Side-chain changes in a minibinder against a DUF1569 protein

The starting design is a 77-residue minibinder with an arginine-rich front end followed by a pair of helices. These helices lie against a largely hydrophobic helical stretch of the target, a DUF1569 domain-containing protein from Planctomycetota. All structures and binding outcomes here are computational estimates, and none has been measured.

Target sequence: MAAQSKQKSNQQKPRQRELKFESIDEIATEVERLAAIPVETAGEFSYGQILEHLSRVLDVVAGQMPGPTVGLPMRMLARLIRPILLRKMSPGFKLPAGAQAILWPETEVDTQAGLSHFREAIDRFQNADTLPPHPFFGPMTRAKHEQLQCRHCELHLSLVHPAA

Starting binder: MPPFRPRRRRRRRRRRRRRRRRPSAEDELEEALEVANQIIRALRRLARDDGDPEVQRILRRLRRIVRAIERALRRMR

Predicted starting complex, target first:
């Protein structure tokens, strides 16, 4: 009952700042900047939890961590909408419960622990010789993998705000 | 401080959950249907504002997929 998990049920859409990444390097730069200042997050997750989530996704797409098993109907759906998601990701879509349990931490994550994992995950993603098929979106070029990670990181990092 | 564990409730629901490790085909279709309907709502807003032909094509295909899922679910019941 510590006051750490202050996420509230979302009666209202959490505030997102405008954020657009053109490269993996820009994501890393923003993550480090936010880690060096006081921050607060809109929505139910802390910055450490967000970092851990981004890290797990990067590890999965780099083939370093087993990904969720995704059923055929959901894979077909994901691949149909992939072109739109490569342009922008919308908040509010729920992951299937099995994927959520794998990709999100169940407990609080200290910001420095999440940052340490993120640095390693980015490094492994960038140094991977080949990238396996995405669990939802299937095979993609490295350029599309990177574009998708940019959109995904925008979705979550836009909820992280410098504190006044 | 000491976090005594909130009694896990033990609610034996966890035992039941353990017996259903793999979602059924019906469960997978129901999940996909829910997500597809969320996507259709979002894409309709985009189509109103933008008129992008790709969004319209995806909407048509998505509606066909939703109808197919609904038919399959009816046959399973």
């Amino acid at each position: 009952m510590a006051a750490q998990s202050k996420q509230k049920s979302n009666q209202q859409k959490p505030r997102q700042r405008e954020l657009k990444f053109e490269s993996i390097d820009e994501i890393a730069t923003e993550v480090e900047r936010l880690a060096a200042i006081p921050v607060e997050t809109a929505g139910e997750f802390s910055y450490g939890q967000i970092l851990e989530h981004l890290s797990r996704v990067l590890d999965v797409v780099a083939g370093q961590m087993p990904g969720p098993t995704v059923g055929l109907p959901m894979r077909m759906l994901a691949r149909l909408i992939r072109p739109i998601l490569l342009r922008k990701m919308s908040p509010g879509f729920k992951l299937p419960a099995g994927a959520q349990a794998i990709l999100w931490p169940e407990t609080e994550v200290d910001t420095q622990a999440g940052l340490s994992h993120f640095r390693e995950a980015i490094d492994r993603f960038q140094n991977a010789d080949t990238l396996p098929p995405h669990p939802f979106f299937g095979p993609m070029t490295r350029a599309k993998h990177e574009q998708l990670q940019c959109r995904h990181c925008e979705l979550h990092l836009s909820l992280v705000h410098p504190a006044a | 401080m000491p976090p005594f564990r909130p009694r896990r409730r033990r609610r034996r629901r966890r035992r039941r959950r353990r017996r259903r490790r793999r979602p059924s085909a019906e469960d997978e279709l129901e999940e996909a249907l829910e997500v597809a309907n969320q996507i259709i709502r979002a894409l309709r807003r985009l189509a109103r504002d933008d008129g992008d032909p790709e969004v319209q094509r995806i909407l048509r295909r998505l509606r066909r997929i939703v109808r197919a899922i609904e038919r399959a679910l009816r046959r399973m019941r």

On the first helix of the pair, the binder's Leu29 and Ala32 rest on target Pro73, while Val35, Ala36, Ile39 and Leu43 cover target Met74, Leu77, Ile81, Ile84 and Phe93. On the second, Ile58, Arg61 and Leu62 gather around target Leu80. Binder Asp52 and Glu54 form salt bridges with target Arg87. Each candidate below alters the current lead, meaning the best binder so far, which is initially this one.

Should the binder carry leucine 43 to isoleucine and leucine 62 to glutamate, its predicted affinity falls sharply. The leucines sat on target Ile84 and Leu80 respectively, and without them no reliable bound arrangement emerges. Burying a charge against Leu80 is a plausible cause, though the isoleucine could also contribute.

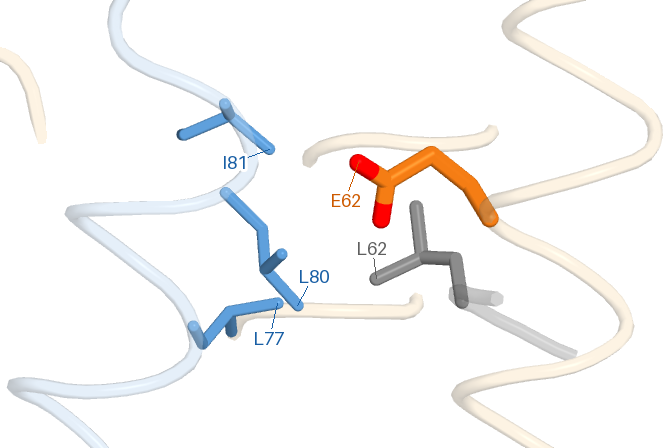
Leucine 62 to glutamate near target Leu77, Leu80 and Ile81, with the old side chain gray, the new one orange and target residues blue. Only one of the repeated predictions is pictured each time, with dashes for its possible hydrogen bonds; some don't hold up in repeat predictions, and the text doesn't count them.

With glutamate 28 to tryptophan, the binder is predicted to bind less tightly. The glutamate, early in the first helix, only grazes target Gly71, Leu72 and Pro73, whereas the indole lies across Thr69, Val70, Gly71 and Pro73. Binder Arg45 also ends up near target Lys13, and that repulsion may offset the added packing.

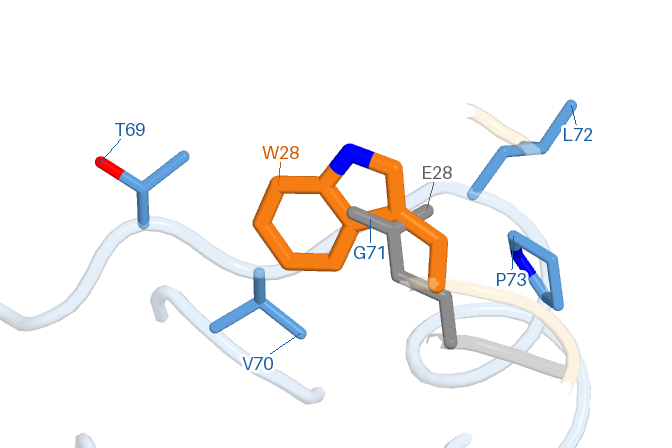
Glutamate 28 to tryptophan beside target Thr69 through Pro73.

For the candidate with glutamate 28 to isoleucine and glutamate 31 to asparagine, modelled affinity drops. Ile28 settles on target Pro73, but Asn31 gives up the glutamate's faint contact with Met74, Pro96 and Ala97. Binder Leu29 also leaves target Pro73, and Ile39 leaves Leu77. Both hydrophobic replacements at 28 remove a negative charge, which might matter, although this one is not tested alone.

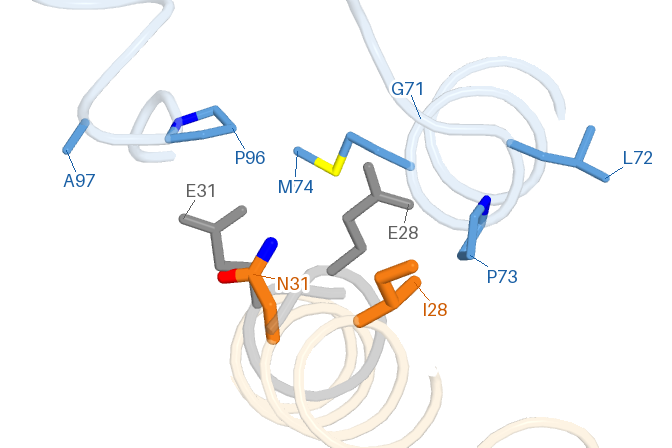
Glutamate 28 to isoleucine and glutamate 31 to asparagine, with target Pro73, Met74, Pro96 and Ala97.

If the binder takes valine 35 to leucine and alanine 42 to lysine, its expected affinity holds steady. Leu35 keeps the valine's contacts with target Met74 and Leu77 and reaches Phe93. Lys42, where alanine had no stable partner, lies on target Phe93 and hydrogen bonds to the Pro91 backbone. The contacts do not explain why these additions bring no gain, and the lead stays.

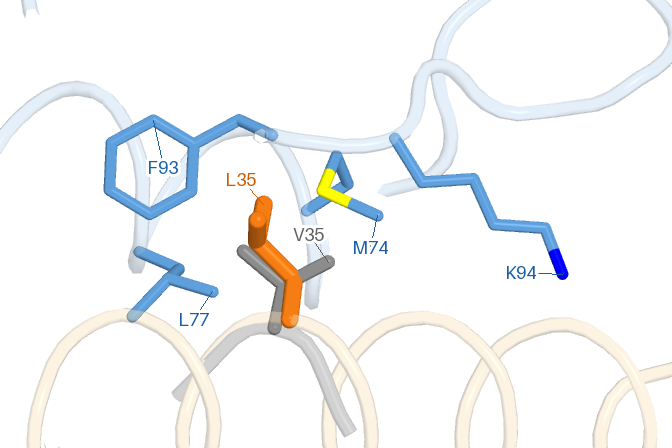
Valine 35 to leucine near target Met74, Leu77, Phe93 and Lys94.

With valine 55 to isoleucine, the binder looks about as tight in the model. Near the start of the second helix, valine brushes target Ile84 and Arg87, while isoleucine rests properly on Ile84 as the binder repositions. An extra carbon at this edge seems to add little, and it is not kept.

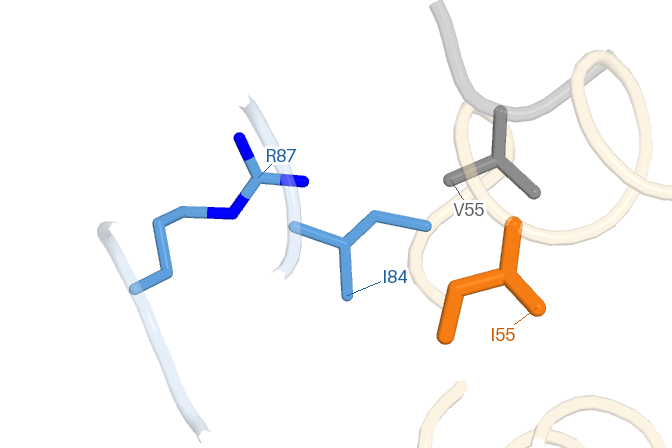
Valine 55 to isoleucine beside target Ile84 and Arg87.

For arginine 61 to phenylalanine, predicted affinity falls steeply. Both side chains lean on target Leu80, and the shifted binder even gains contacts with Pro73, Met74 and Phe93, so packing does not account for the loss. Perhaps arginine suits this spot because its flexible stem can cover the leucine while its charged tip stays in water.

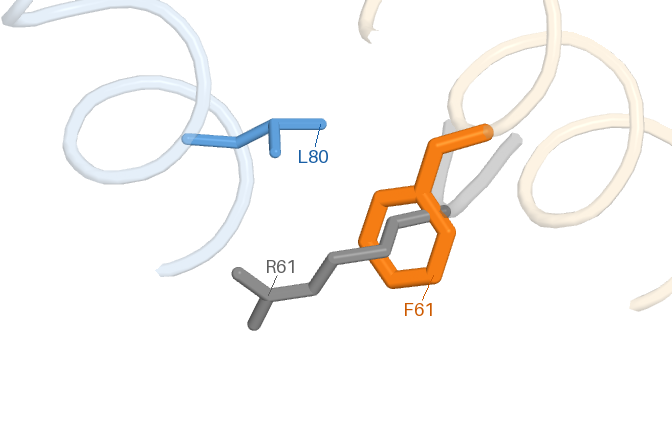
Arginine 61 to phenylalanine next to target Leu80.

Should leucine 29 to serine be introduced, computed affinity declines. Leucine covers target Pro73, but serine finds no lasting partner and the binder moves. A small polar group is probably a poor match for the proline's nonpolar ring.

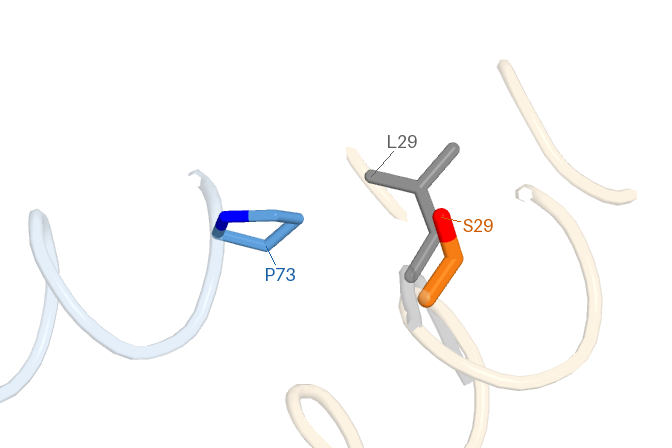
Leucine 29 to serine next to target Pro73.

With leucine 46 to valine, the binder is expected to hold on about as tightly. Neither residue, late in the first helix, makes consistent contact with the target, which likely explains the indifference. The starting design remains the lead.

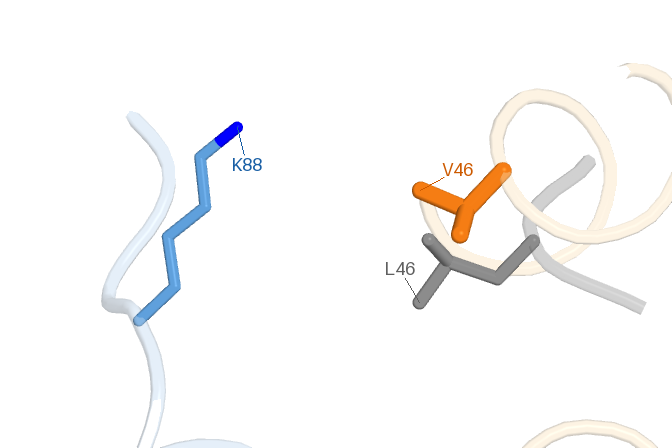
Leucine 46 to valine, with target Lys88.

For proline 3 to phenylalanine together with aspartate 49 to glutamine, predicted affinity rises. Neither original residue engages the target steadily. Phe3, in the N-terminal loop, just skims target Phe93, and Gln49, at the end of the first helix, stays unengaged. The binder shifts, bringing its Ala42 onto target Phe93 and taking its Val35 and Ile39 off Leu77. These contacts offer no clear explanation, and neither substitution can be credited alone. Both go into the new current lead.

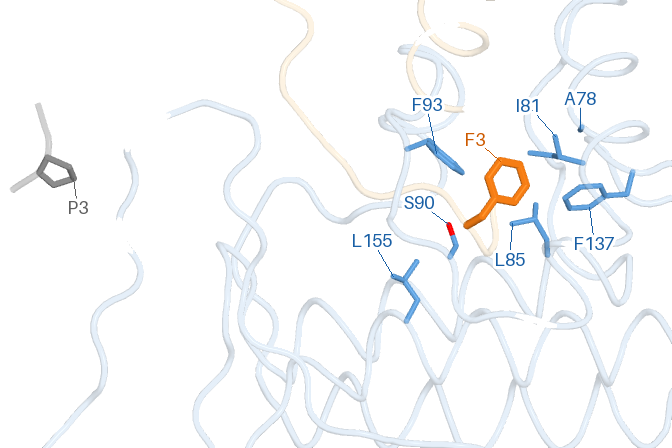
Proline 3 to phenylalanine, with the old binder overlaid on the new pose, near target Ile81, Leu85, Phe93 and Phe137.

Should this lead carry alanine 42 to leucine and arginine 61 to tryptophan, its modelled affinity plunges. Ala42 now touches target Pro91 and Phe93, and leucine keeps only Phe93. Trp61 stays on target Leu80, but the binder moves, regaining contacts with Leu77 while its Val55 loses Ile84. The earlier phenylalanine result makes the aromatic at 61 the likelier cause, without clearing Leu42.

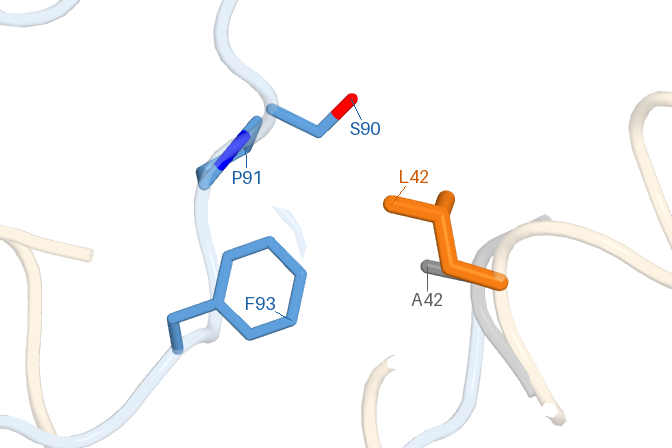
Alanine 42 to leucine near target Ser90, Pro91 and Phe93.

With arginine 12 to asparagine and glutamine 38 to threonine, predicted binding is weaker. Arg12, in the front end, lay on target Ala97, and asparagine loses that contact. Gln38, midway along the first helix, hydrogen bonds to the backbone of target Lys94, whereas threonine merely rests against Gly92 and Lys94. The binder shifts, and its Asp50 loses a salt bridge to target Lys88. Shorter side chains may lack the necessary reach, though their effects cannot be separated.

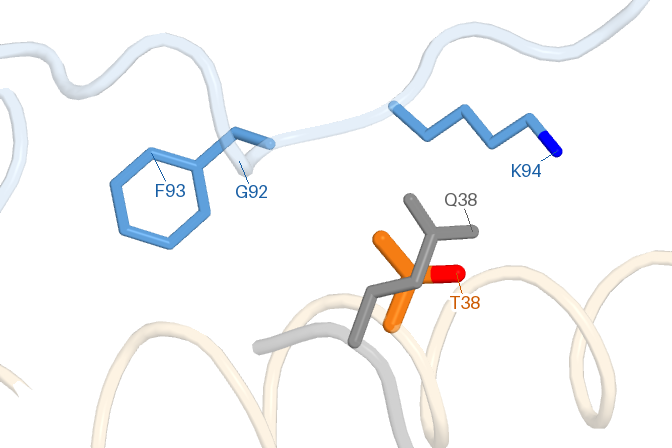
Glutamine 38 to threonine beside target Gly92, Phe93 and Lys94.

For methionine 1 to phenylalanine plus glutamate 34 to isoleucine, computed affinity stays level. The terminal residue trades a glancing contact with target His152 for packing on Phe136, while Ile34 forfeits the glutamate's salt bridge to target Lys94. Binder Val35 and Ile39 return to target Leu77. Gains and losses may cancel, and the lead is unchanged.

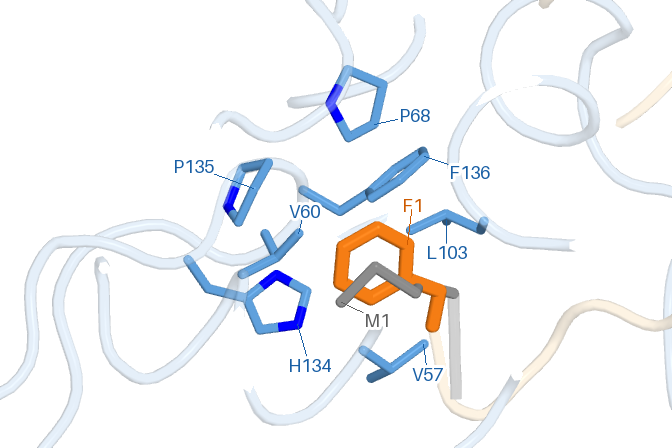
Methionine 1 to phenylalanine among target residues including His134, Pro135 and Phe136.

If the binder carries arginine 5 to glutamine, its predicted affinity barely moves. This loop arginine only brushes target Lys94, and glutamine has no regular partner, so little seems to be at stake. Binder Val35 and Ile39 again regain target Leu77, without evident benefit, and the substitution is set aside.

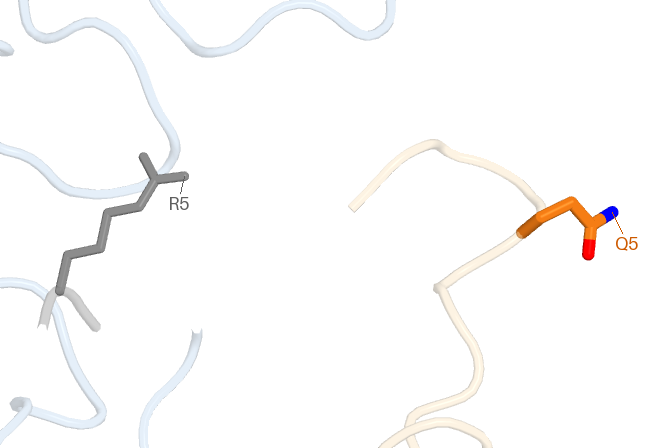
Arginine 5 to glutamine, with the old binder overlaid on the new pose and no target residue close enough to draw.

With arginine 8 to glutamine, the binder is modelled to bind about as tightly. Neither side chain, in a helical piece of the front end, holds on to the target. This charge seems dispensable, but removing it does not displace the lead.

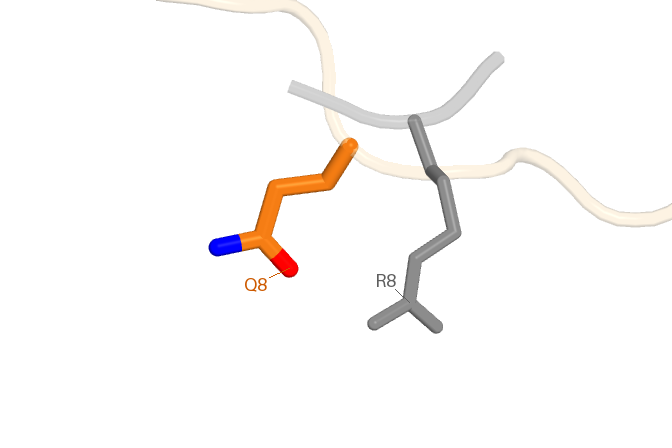
Arginine 8 to glutamine, with no target residue near enough to show.

For isoleucine 65 to phenylalanine, predicted affinity increases. From the second helix, isoleucine hardly reaches target Leu77 and Leu80, while the ring nestles against Pro73, Met76, Leu77 and Leu80. As the binder adjusts, its Ala32 gains target Met74, and Val35 and Ile39 recover Leu77, although Asp50 loses Lys88 and Val55 loses Ile84. The ring probably fills a hydrophobic space that isoleucine left open, and it is carried forward.

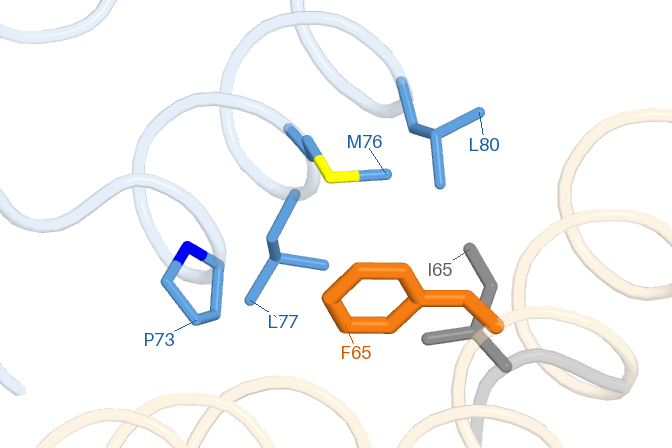
Isoleucine 65 to phenylalanine with target Pro73, Met76, Leu77 and Leu80.

The best design overall combines proline 3 to phenylalanine, aspartate 49 to glutamine and isoleucine 65 to phenylalanine. It is predicted to bind far better than the start, with a confidently modelled interface.

Final binder: MPFFRPRRRRRRRRRRRRRRRRPSAEDELEEALEVANQIIRALRRLARQDGDPEVQRILRRLRRFVRAIERALRRMR

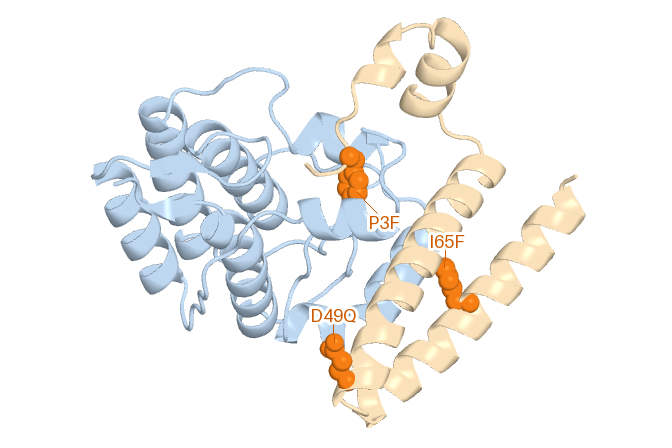
The whole final complex, with the target pale blue, the binder pale orange and side chains that differ from the start as orange spheres.

The predictions favor nonpolar coverage of the target's helical stretch from Pro73 to Ile84. On the binder, that means leucine at 29, compact hydrophobic residues at 32, 35, 36 and 39, aliphatic ones at 58 and 62, and phenylalanine at 65. Around this core, the best model keeps binder Asp52 and Glu54 paired with target Arg87, and Glu34 and Gln38 with the side chain and backbone of target Lys94. Phe3 and Gln49 are supported only as a pair, and neither makes a steady contact in the final model.

The predictions argue against aromatics in place of Arg61, hydrophobic replacements for Glu28, serine at 29 and, less certainly, a charge at 62 or a shorter side chain at 38. Extra contact alone is a poor guide, since added bulk helps most clearly where it meets the target's patch of Pro73, Met76, Leu77 and Leu80.